# A helical minibinder against a HEPN domain protein from Archangiaceae

Target sequence: MTARVGTREPMSEVGASNEGGGRGRAMERKAWENLAAARVFLDVEEPCPNAAASRAYYAAYHACWHAMNEAGIPTPEVRSGVYYFLHDPLPQDALEAGVLDRQASEVLDWLVDLRVAADYVVDDLTVELVKEALEMATSFVRRLLGEEPTW

Starting binder sequence: MSEAEKLAEETWEKLSKIVRESKTLEEFKERLKALGKEAIEKMPPEARKELLEKVEEFKEKGEFNFTPGEFIFFILLFFMGFDPKNS

This is the structural model for those sequences.
Amino acid sequence: MTARVGTREPMSEVGASNEGGGRGRAMERKAWENLAAARVFLDVEEPCPNAAASRAYYAAYHACWHAMNEAGIPTPEVRSGVYYFLHDPLPQDALEAGVLDRQASEVLDWLVDLRVAADYVVDDLTVELVKEALEMATSFVRRLLGEEPTW
Amino acid sequence: MSEAEKLAEETWEKLSKIVRESKTLEEFKERLKALGKEAIEKMPPEARKELLEKVEEFKEKGEFNFTPGEFIFFILLFFMGFDPKNS
Repeated sequence: MTARVGTREPMSEVGASNEGGGRGRAMERKAWENLAAARVFLDVEEPCPNAAASRAYYAAYHACWHAMNEAGIPTPEVRSGVYYFLHDPLPQDALEAGVLDRQASEVLDWLVDLRVAADYVVDDLTVELVKEALEMATSFVRRLLGEEPTW
Repeated sequence: MSEAEKLAEETWEKLSKIVRESKTLEEFKERLKALGKEAIEKMPPEARKELLEKVEEFKEKGEFNFTPGEFIFFILLFFMGFDPKNS
């Protein structure tokens, strides 16, 4: 089997060494890892919906930034608390960049809202709501990254 | 306790209820928007002015200078989709 010299090639399977991975591949990996974590938080005997919501959002966040970076848009150095704490500008920035269509931008906005509620409101989100969020985050990530890697 | 602080506590209680009760995305978003509109309309004018000035400072400088009660309203403005550039 001949591998092409000097060309960056995908690993033959997920779980290979993370040595030398670029930022884009690191964000892609984090997207899938966060999505898997969200599933675990909902699948345990006593579900953890706030943790699952946060992980579902971060899966979409990393997938979106992977797609932004692939389009030549670097992660900004931000001093705005809105971008740094809430990530509020990302759905609109990605829409304006053509990385997301309007529906996908609205999904990401929705997930941002849910993560903010999960992080800052004492009460737990309902498991039913977070299951809907996880379905939407899963579709969002697949749309940007393709099929989930085999472990 | 000030009028704004009492409103913040009442609003926080309502927000907590929305969080623990909402079972669909549509319900969650609709209830959050309604709560945000109610809270902003009830806010004393001077407290609202101070909040909006702090929102601009947070946006521009990244400085987190909100009291706990002001932060709750900042979060509600976020849920309403407030864009300072359009206001």

The target was a HEPN domain-containing protein from Archangiaceae, and the binder had 87 residues in four helices. The site included a target helix bearing Trp110, Asp113 and Leu114, the following loop through Val121, Asp123 and Leu125, and another helix bearing Leu129, Glu132 and Met136. To one side lay a patch around target Tyr83 and Leu86.

All complexes were modeled, so both structures and binding outcomes are predictions rather than measurements. Each design was compared with the parent sequence, the best one up to that point.

## Helix 2 and the Leu86 patch

The first design carried Leu25Pro in binder helix 2, where leucine lay against target Trp110, Glu132 and Met136 and made a backbone hydrogen bond to Glu132. It ranked lower. Proline kept those neighbors and added Leu129, but the hydrogen bond disappeared, probably because proline has no amide hydrogen to donate.

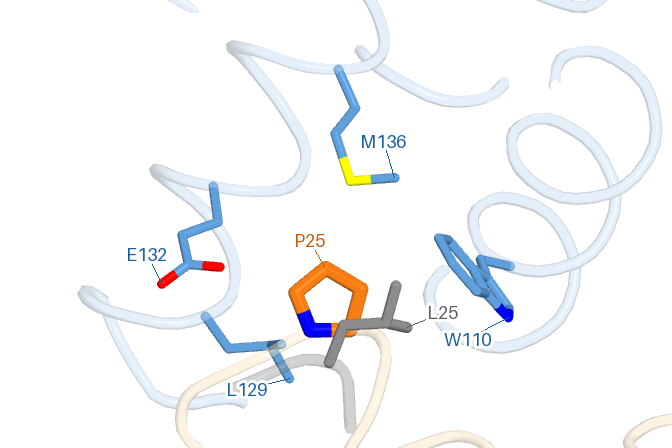
Leu25Pro beside target Trp110, Leu129, Glu132 and Met136, with the old side chain gray, the new one orange and the target's residues blue. Here and below, any dashes link polar atoms that lie close in one sampled model; the discussion ignores those that don't recur across predictions.

The next design combined Lys29Ile in helix 2, Phe58Glu and Lys61Gly in helix 3, and Phe78Ile in helix 4. Lys29 had touched target Trp110 and paired with Asp113, Phe58 had met Gly81, Val82 and Phe85, and Lys61 had no lasting partner. Phe78 had reached Leu86, Asp88, Val112, Asp113 and Val116. The set was predicted to be tolerated, but was not kept. The salt bridge was lost, Glu58 hydrogen-bonded to the backbone of target Val82 and Tyr83, and Ile78 lay against Tyr83, Leu86 and His87. Gains and losses may have cancelled.

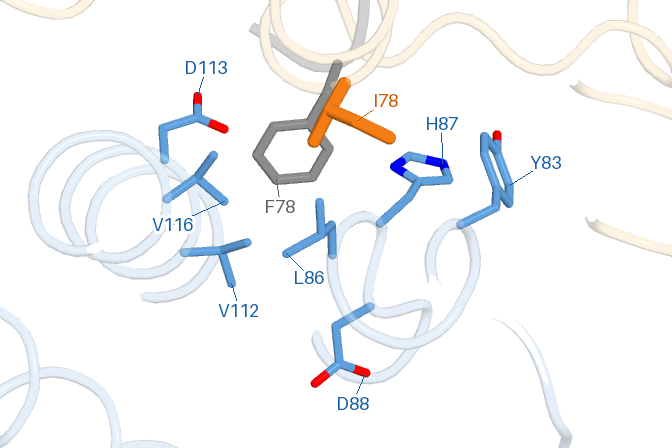
Phe78Ile among target Tyr83, Leu86, His87, Asp88, Val112, Asp113 and Val116.

Arg20His in helix 1, Lys23Ala in the following loop, Phe28Glu in helix 2 and Phe74Leu in helix 4 came together. Arg20 had paired with target Asp123, Lys23 had touched Glu128, and Phe74 had touched Leu86. Phe28 had nestled among Asp113, Leu114, Ala117, Leu125 and Leu129. This design ranked far lower and could not be reliably placed on the target. A carboxylate in that largely hydrophobic pocket was a plausible culprit, though not an isolated one.

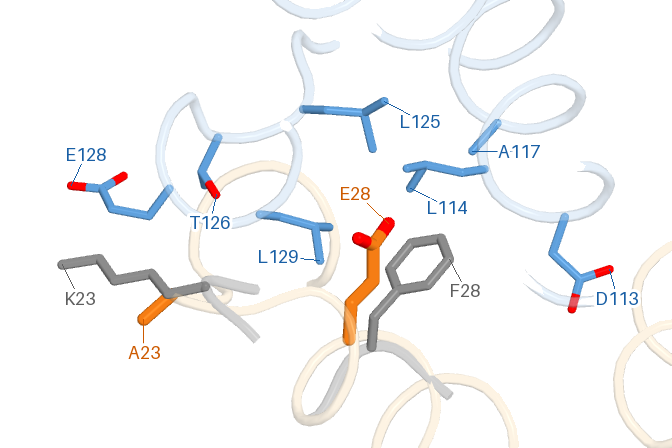
Phe28Glu and Lys23Ala, overlaid on the parent's pose, near target Asp113, Leu114, Leu125, Glu128 and Leu129.

## Around the Asp123 loop

Trp12Tyr altered a helix 1 residue that only grazed target Tyr120 and Val121. The ranking was essentially unchanged, and tryptophan stayed. Tyrosine rested on Val121 and hydrogen-bonded to the backbone of Val122, contacts perhaps too peripheral to matter.

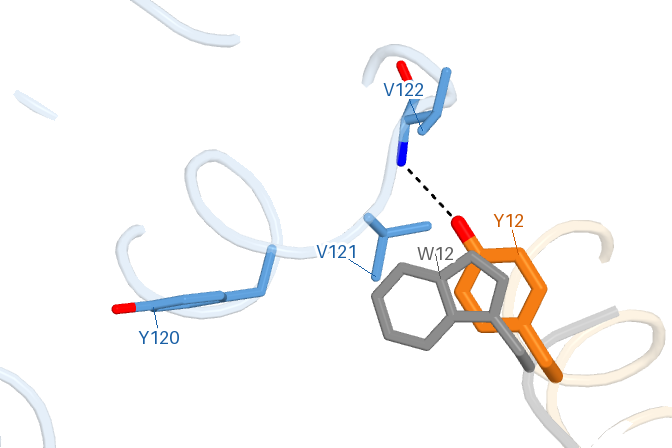
Trp12Tyr beside target Tyr120, Val121 and Val122.

Phe28Ile changed only the helix 2 residue seated among target Leu114, Ala117, Leu125 and Leu129. It was predicted to be severely damaging, and no dependable binding mode emerged. Hydrophobicity alone seemed insufficient: the shorter, beta-branched isoleucine probably could not fill the space occupied by the ring.

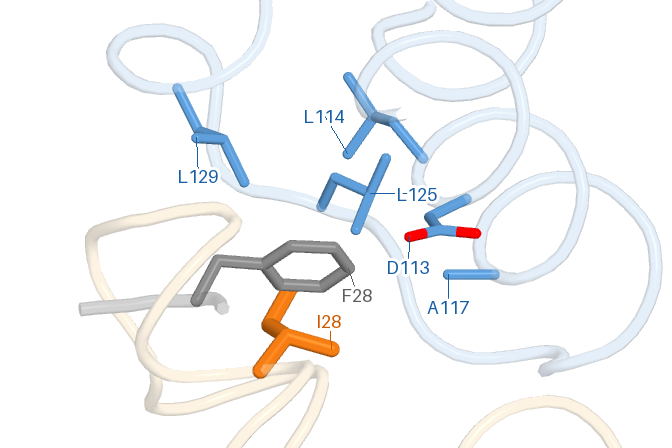
Phe28Ile with target Asp113, Leu114, Ala117, Leu125 and Leu129.

In helix 1, Arg20Tyr replaced an arginine that formed a salt bridge with target Asp123. The design ranked lower. Tyrosine still touched the aspartate but offered no countercharge, the likely reason for the drop.

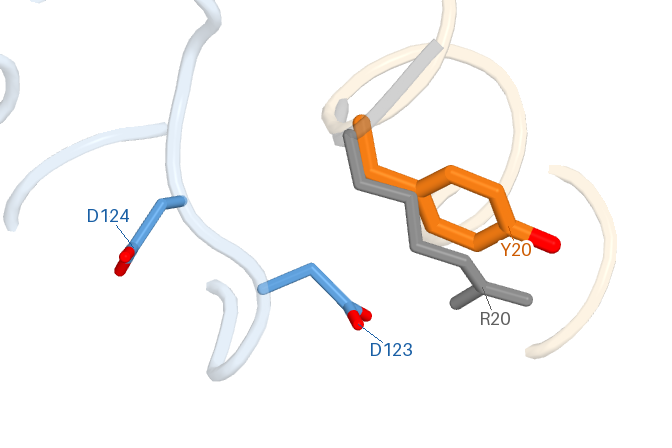
Arg20Tyr beside target Asp123 and Asp124.

Ser22Lys lay in the loop between helices 1 and 2, where the serine made a backbone hydrogen bond to target Thr126. It ranked far lower, and the model gave no trustworthy complex. Lysine has the same backbone groups, so that bond alone did not explain the result; a long side chain may have crowded the contact or disturbed the turn.

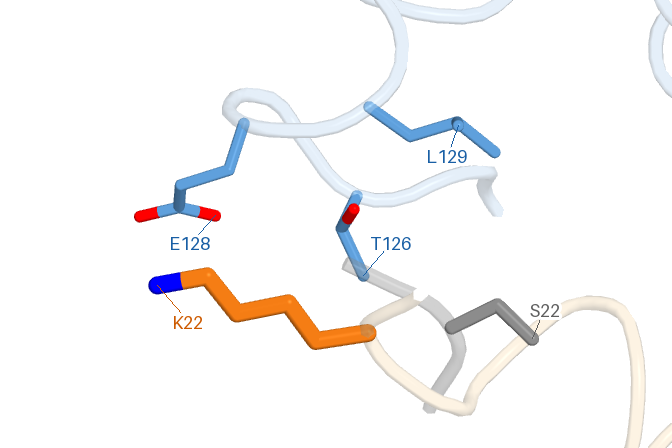
Ser22Lys near target Thr126, Glu128 and Leu129.

## Along the Trp110 helix

Phe79Glu changed a helix 4 residue lying against target Asp113 and Val116. It was predicted to be tolerated, and the parent sequence stood. Glutamate stayed by Val116, formed a salt bridge with Arg115 and hydrogen-bonded to Tyr120. These polar gains may have offset hydrophobic contacts lost by binder Phe58, Phe74 and Phe78.

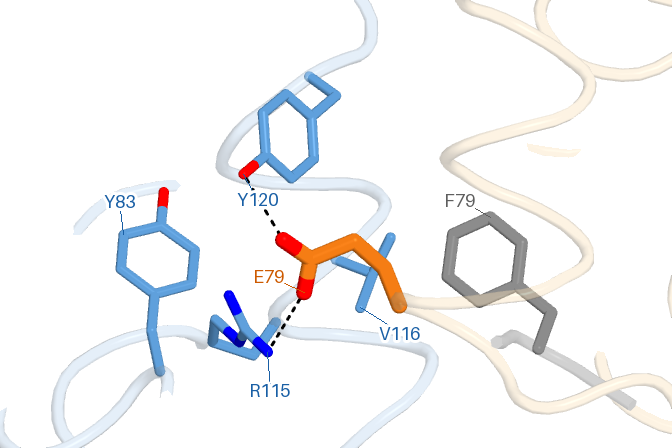
Phe79Glu with target Tyr83, Arg115, Val116 and Tyr120, the old binder overlaid on the new pose.

Leu25Met returned to the helix 2 leucine beside target Trp110, Glu132 and Met136. This design ranked higher and became the parent sequence. Methionine preserved those contacts and the backbone hydrogen bond while also reaching Leu114, Leu129 and Ala133. Its longer, flexible chain probably fitted further into the groove between the target helices.

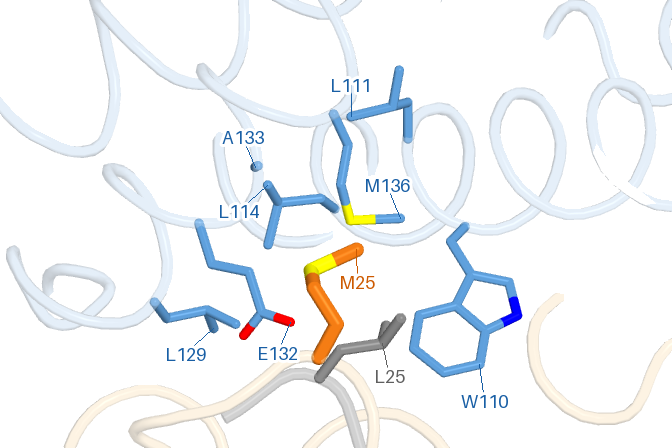
Leu25Met among target Trp110, Leu114, Leu129, Glu132, Ala133 and Met136.

The next design combined Ser16Arg in helix 1, Lys54Leu in helix 3, and Gly69Leu and Phe79Tyr in helix 4. Ser16 had hydrogen-bonded to target Asp123 and Phe79 had touched Asp113, Val116 and Ala117, while Lys54 and Gly69 had no persistent contacts. The combination was predicted to be advantageous, and all four mutations were carried forward.

The binder shifted on the target. Arg16 formed a salt bridge with Asp123, while Leu69 covered Asp113, Val116 and Ala117 and made a backbone hydrogen bond to Asp113. Binder Phe66 and Thr67 joined the interface, whereas Leu54 and Tyr79 lay outside it. Arg16 and Leu69 looked the likeliest contributors, but this design could not apportion credit.

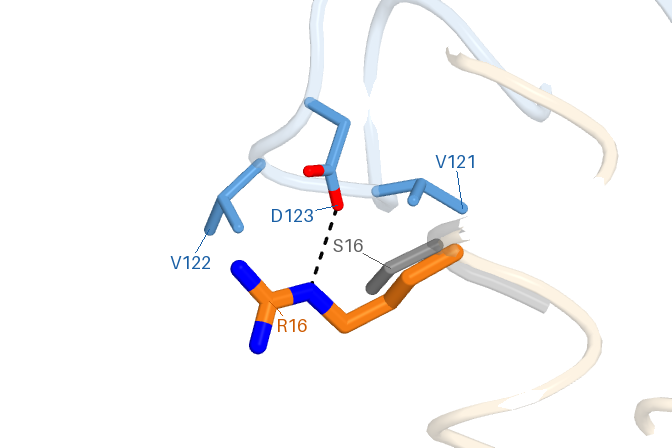
Ser16Arg beside target Val121, Val122 and Asp123.

Lys29Asn changed a helix 2 residue that by now touched only target Trp110. It ranked higher and was incorporated into the parent sequence. Asparagine kept that contact, while binder Phe28 gained target Leu125 and Met25 lost Leu114. These small rearrangements did not clearly explain the gain.

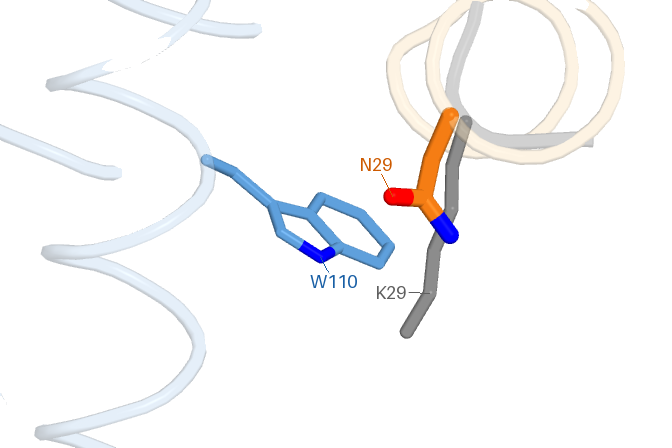
Lys29Asn beside target Trp110.

Met25Ser shortened the helix 2 side chain spanning target Trp110, Leu129, Glu132, Ala133 and Met136. The mutation was predicted to be damaging. Serine retained Trp110 and the backbone bond, and added a hydrogen bond to Glu132, but gave up the rest of the groove; Phe28 also lost contacts. A polar bond apparently could not replace the buried hydrophobic surface.

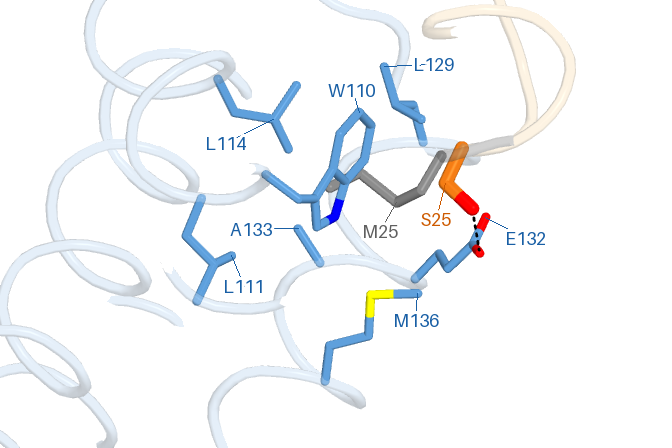
Met25Ser among target Trp110, Leu114, Leu129, Glu132, Ala133 and Met136.

## Helix 4 and the loops near Tyr83

Leu69Tyr replaced the helix 4 leucine that covered target Asp113, Val116 and Ala117. The design ranked lower. Tyrosine found no stable partner, the binder shifted, and its Glu63 let go of target Tyr83. The ring was probably too bulky for the leucine's seat.

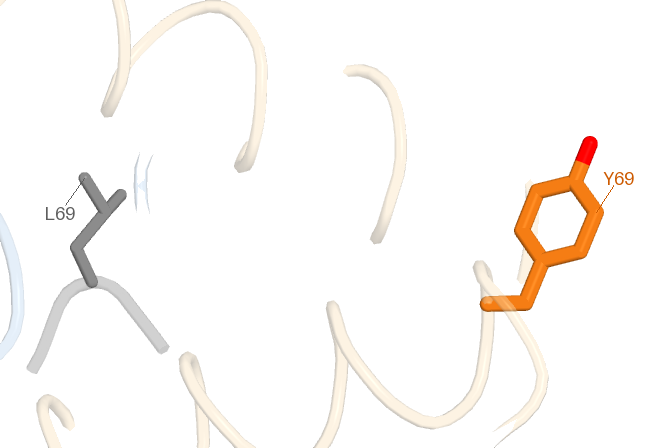
Leu69Tyr, the old binder overlaid on the new pose, with no target residue near enough to be drawn.

Further along helix 4, Phe74Ser replaced a ring resting on target Leu86. This was predicted to be damaging. Serine did not reach the target, and contacts from binder Glu63 to Tyr83 and Pro84 to Val82 were lost. Because earlier designs had tolerated losing the Phe74 contact, the ring may also have supported the binder's own structure.

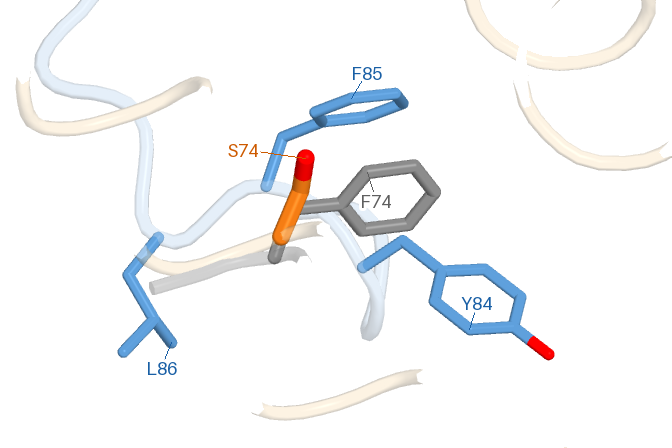
Phe74Ser near target Tyr84, Phe85 and Leu86.

Asn29Tyr in helix 2 was joined by the loop mutations Glu63Phe, Phe66Tyr and Pro84Val. Asn29 had touched target Trp110, Glu63 had lain against Tyr83 with a backbone hydrogen bond, Phe66 had met Tyr83, Leu86 and His87, and Pro84 had touched Val82. The design ranked lower. Tyr29 kept Trp110 and Phe63 met Tyr83 and Tyr84, but the hydrogen bond vanished, Tyr66 merely brushed His87 and Val84 lost contact. Together, the changes seemed to loosen this flank.

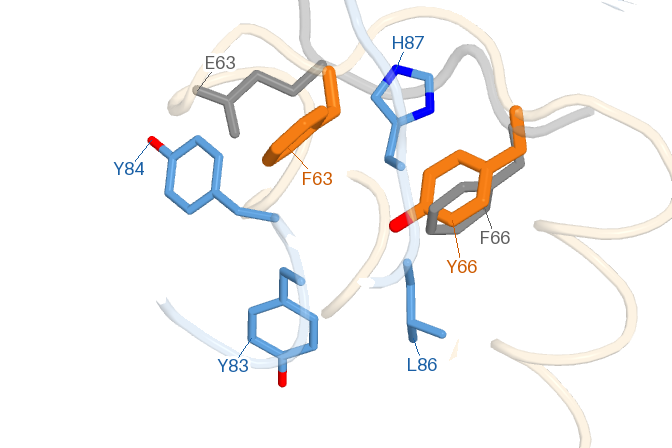
Glu63Phe and Phe66Tyr with target Tyr83, Tyr84, Leu86 and His87.

## Across the face of helices 1 and 2

Arg16Met exchanged the helix 1 arginine paired with target Asp123 for an uncharged chain. It ranked lower. Methionine touched Val121 instead, suggesting that the salt bridge had contributed and that length alone was no substitute.

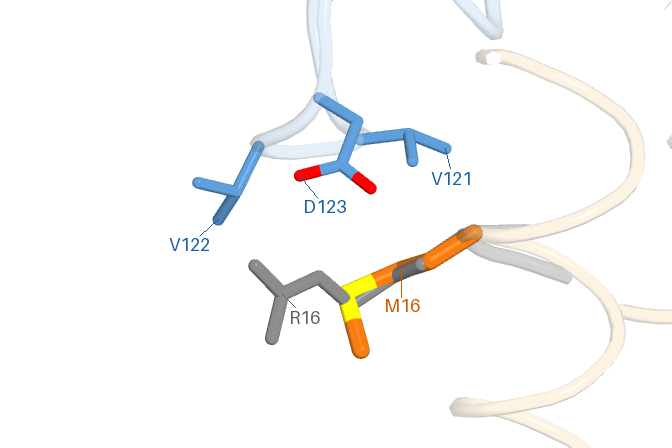
Arg16Met beside target Val121, Val122 and Asp123.

Another design carried Glu26Pro and Phe28Lys in helix 2, Glu63Asp in a loop and Leu77Phe in helix 4. Glu26 had skimmed target Trp110, Phe28 had sat among Asp113, Leu114, Leu125 and Leu129, Glu63 had held Tyr83, and Leu77 had touched Leu86. The set was predicted to be severely damaging, leaving the binder's placement unresolved. Losing Phe28 was the leading suspect, given the isoleucine result, but the other mutations could have contributed.

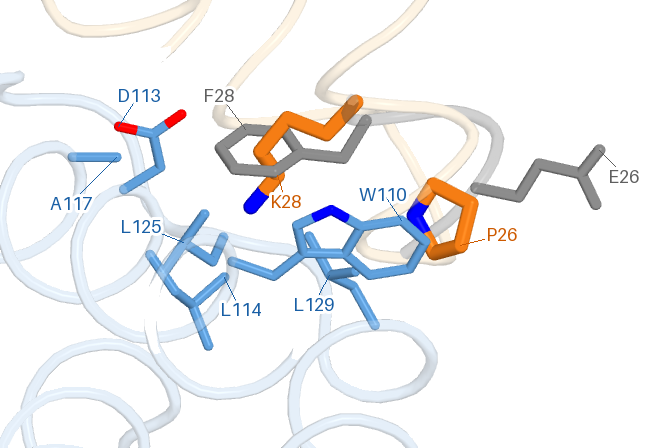
Phe28Lys and Glu26Pro, overlaid on the parent's pose, near target Trp110, Asp113, Leu114, Leu125 and Leu129.

Arg16Ser, Asn29Lys and Leu69Gly restored starting residues in helices 1, 2 and 4, alongside Met25Ile in helix 2. The outgoing residues had engaged target Asp123, Trp110, the Val116 surface and the Leu129 groove, respectively. This design ranked far lower. Ile25 and Lys29 kept their predecessors' contacts, but Ser16 lacked the salt bridge and Gly69 retained only its backbone bond. Those losses offered a likely explanation, though the return of lysine may also have counted.

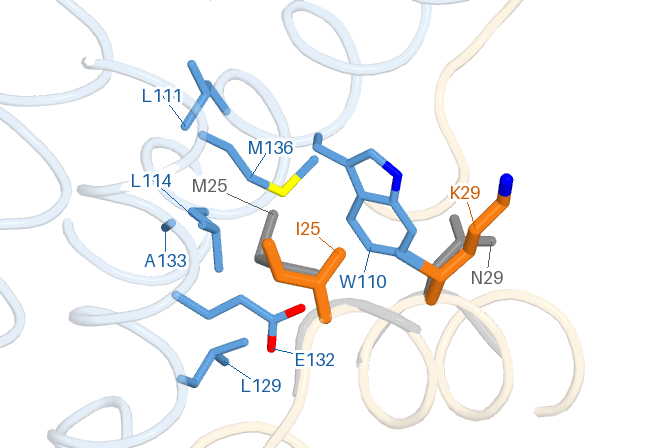
Met25Ile and Asn29Lys with target Trp110, Leu129, Glu132, Ala133 and Met136.

Val19Asn and Arg20His in helix 1 were combined with Met25Val in helix 2 and Glu63Ile in a loop. Val19 had rested on target Val121, Asp123 and Leu125, Arg20 had paired with Asp123, Met25 had filled its groove, and Glu63 had held Tyr83. The result ranked far lower. Asn19 added hydrogen bonds to the backbone of Ala117 and Asp123, but His20 lost the salt bridge, Val25 fell short of Ala133, and Ile63 lacked the backbone bond to Tyr83. Several losses probably added up.

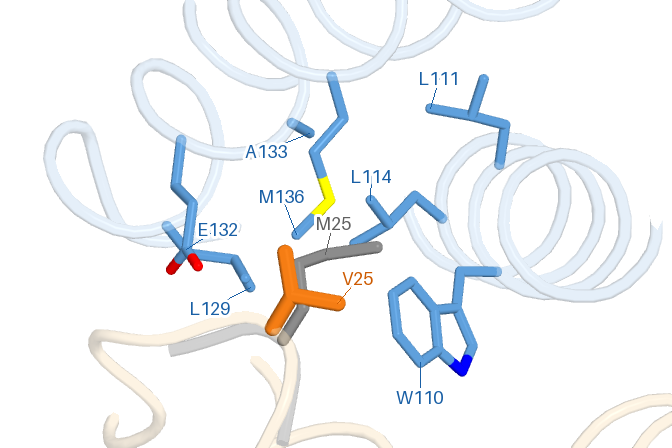
Met25Val among target Trp110, Leu129, Glu132, Ala133 and Met136.

## The resulting interface

The best design was the one produced by Lys29Asn, which also carried Ser16Arg, Leu25Met, Lys54Leu, Gly69Leu and Phe79Tyr. It ranked far higher than the start, and its interface was predicted with confidence.

Final binder sequence: MSEAEKLAEETWEKLRKIVRESKTMEEFNERLKALGKEAIEKMPPEARKELLELVEEFKEKGEFNFTPLEFIFFILLFYMGFDPKNS

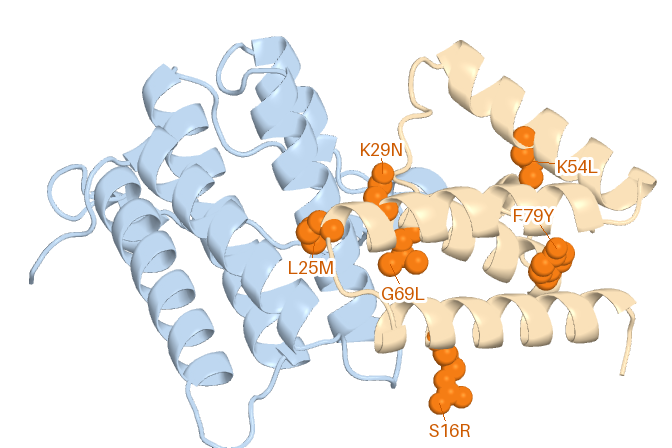
The final complex, with the target pale blue, the binder pale orange and side chains that differ from the start as orange spheres.

The predictions favored a hydrophobic center: binder Phe28 against target Leu114, Leu125 and Leu129, and Met25 between Trp110 and Met136, with its backbone free to bond to Glu132. Beside these, they favored arginines at binder positions 16 and 20 facing target Asp123, serine at 22 by Thr126, and asparagine over lysine at 29. Leucine at 69 suited target Val116 and Ala117, while binder Phe66, Phe74 and the backbone of residues 63 to 65 held the Tyr83 and Leu86 patch.

They disfavored replacing Phe28, even with isoleucine, and removing either positive charge at Asp123. Other substitutions to avoid were proline or serine at 25, lysine at 22, tyrosine at 69 and serine at 74. New hydrogen bonds did not, in these models, make up for lost hydrophobic fit in the central groove.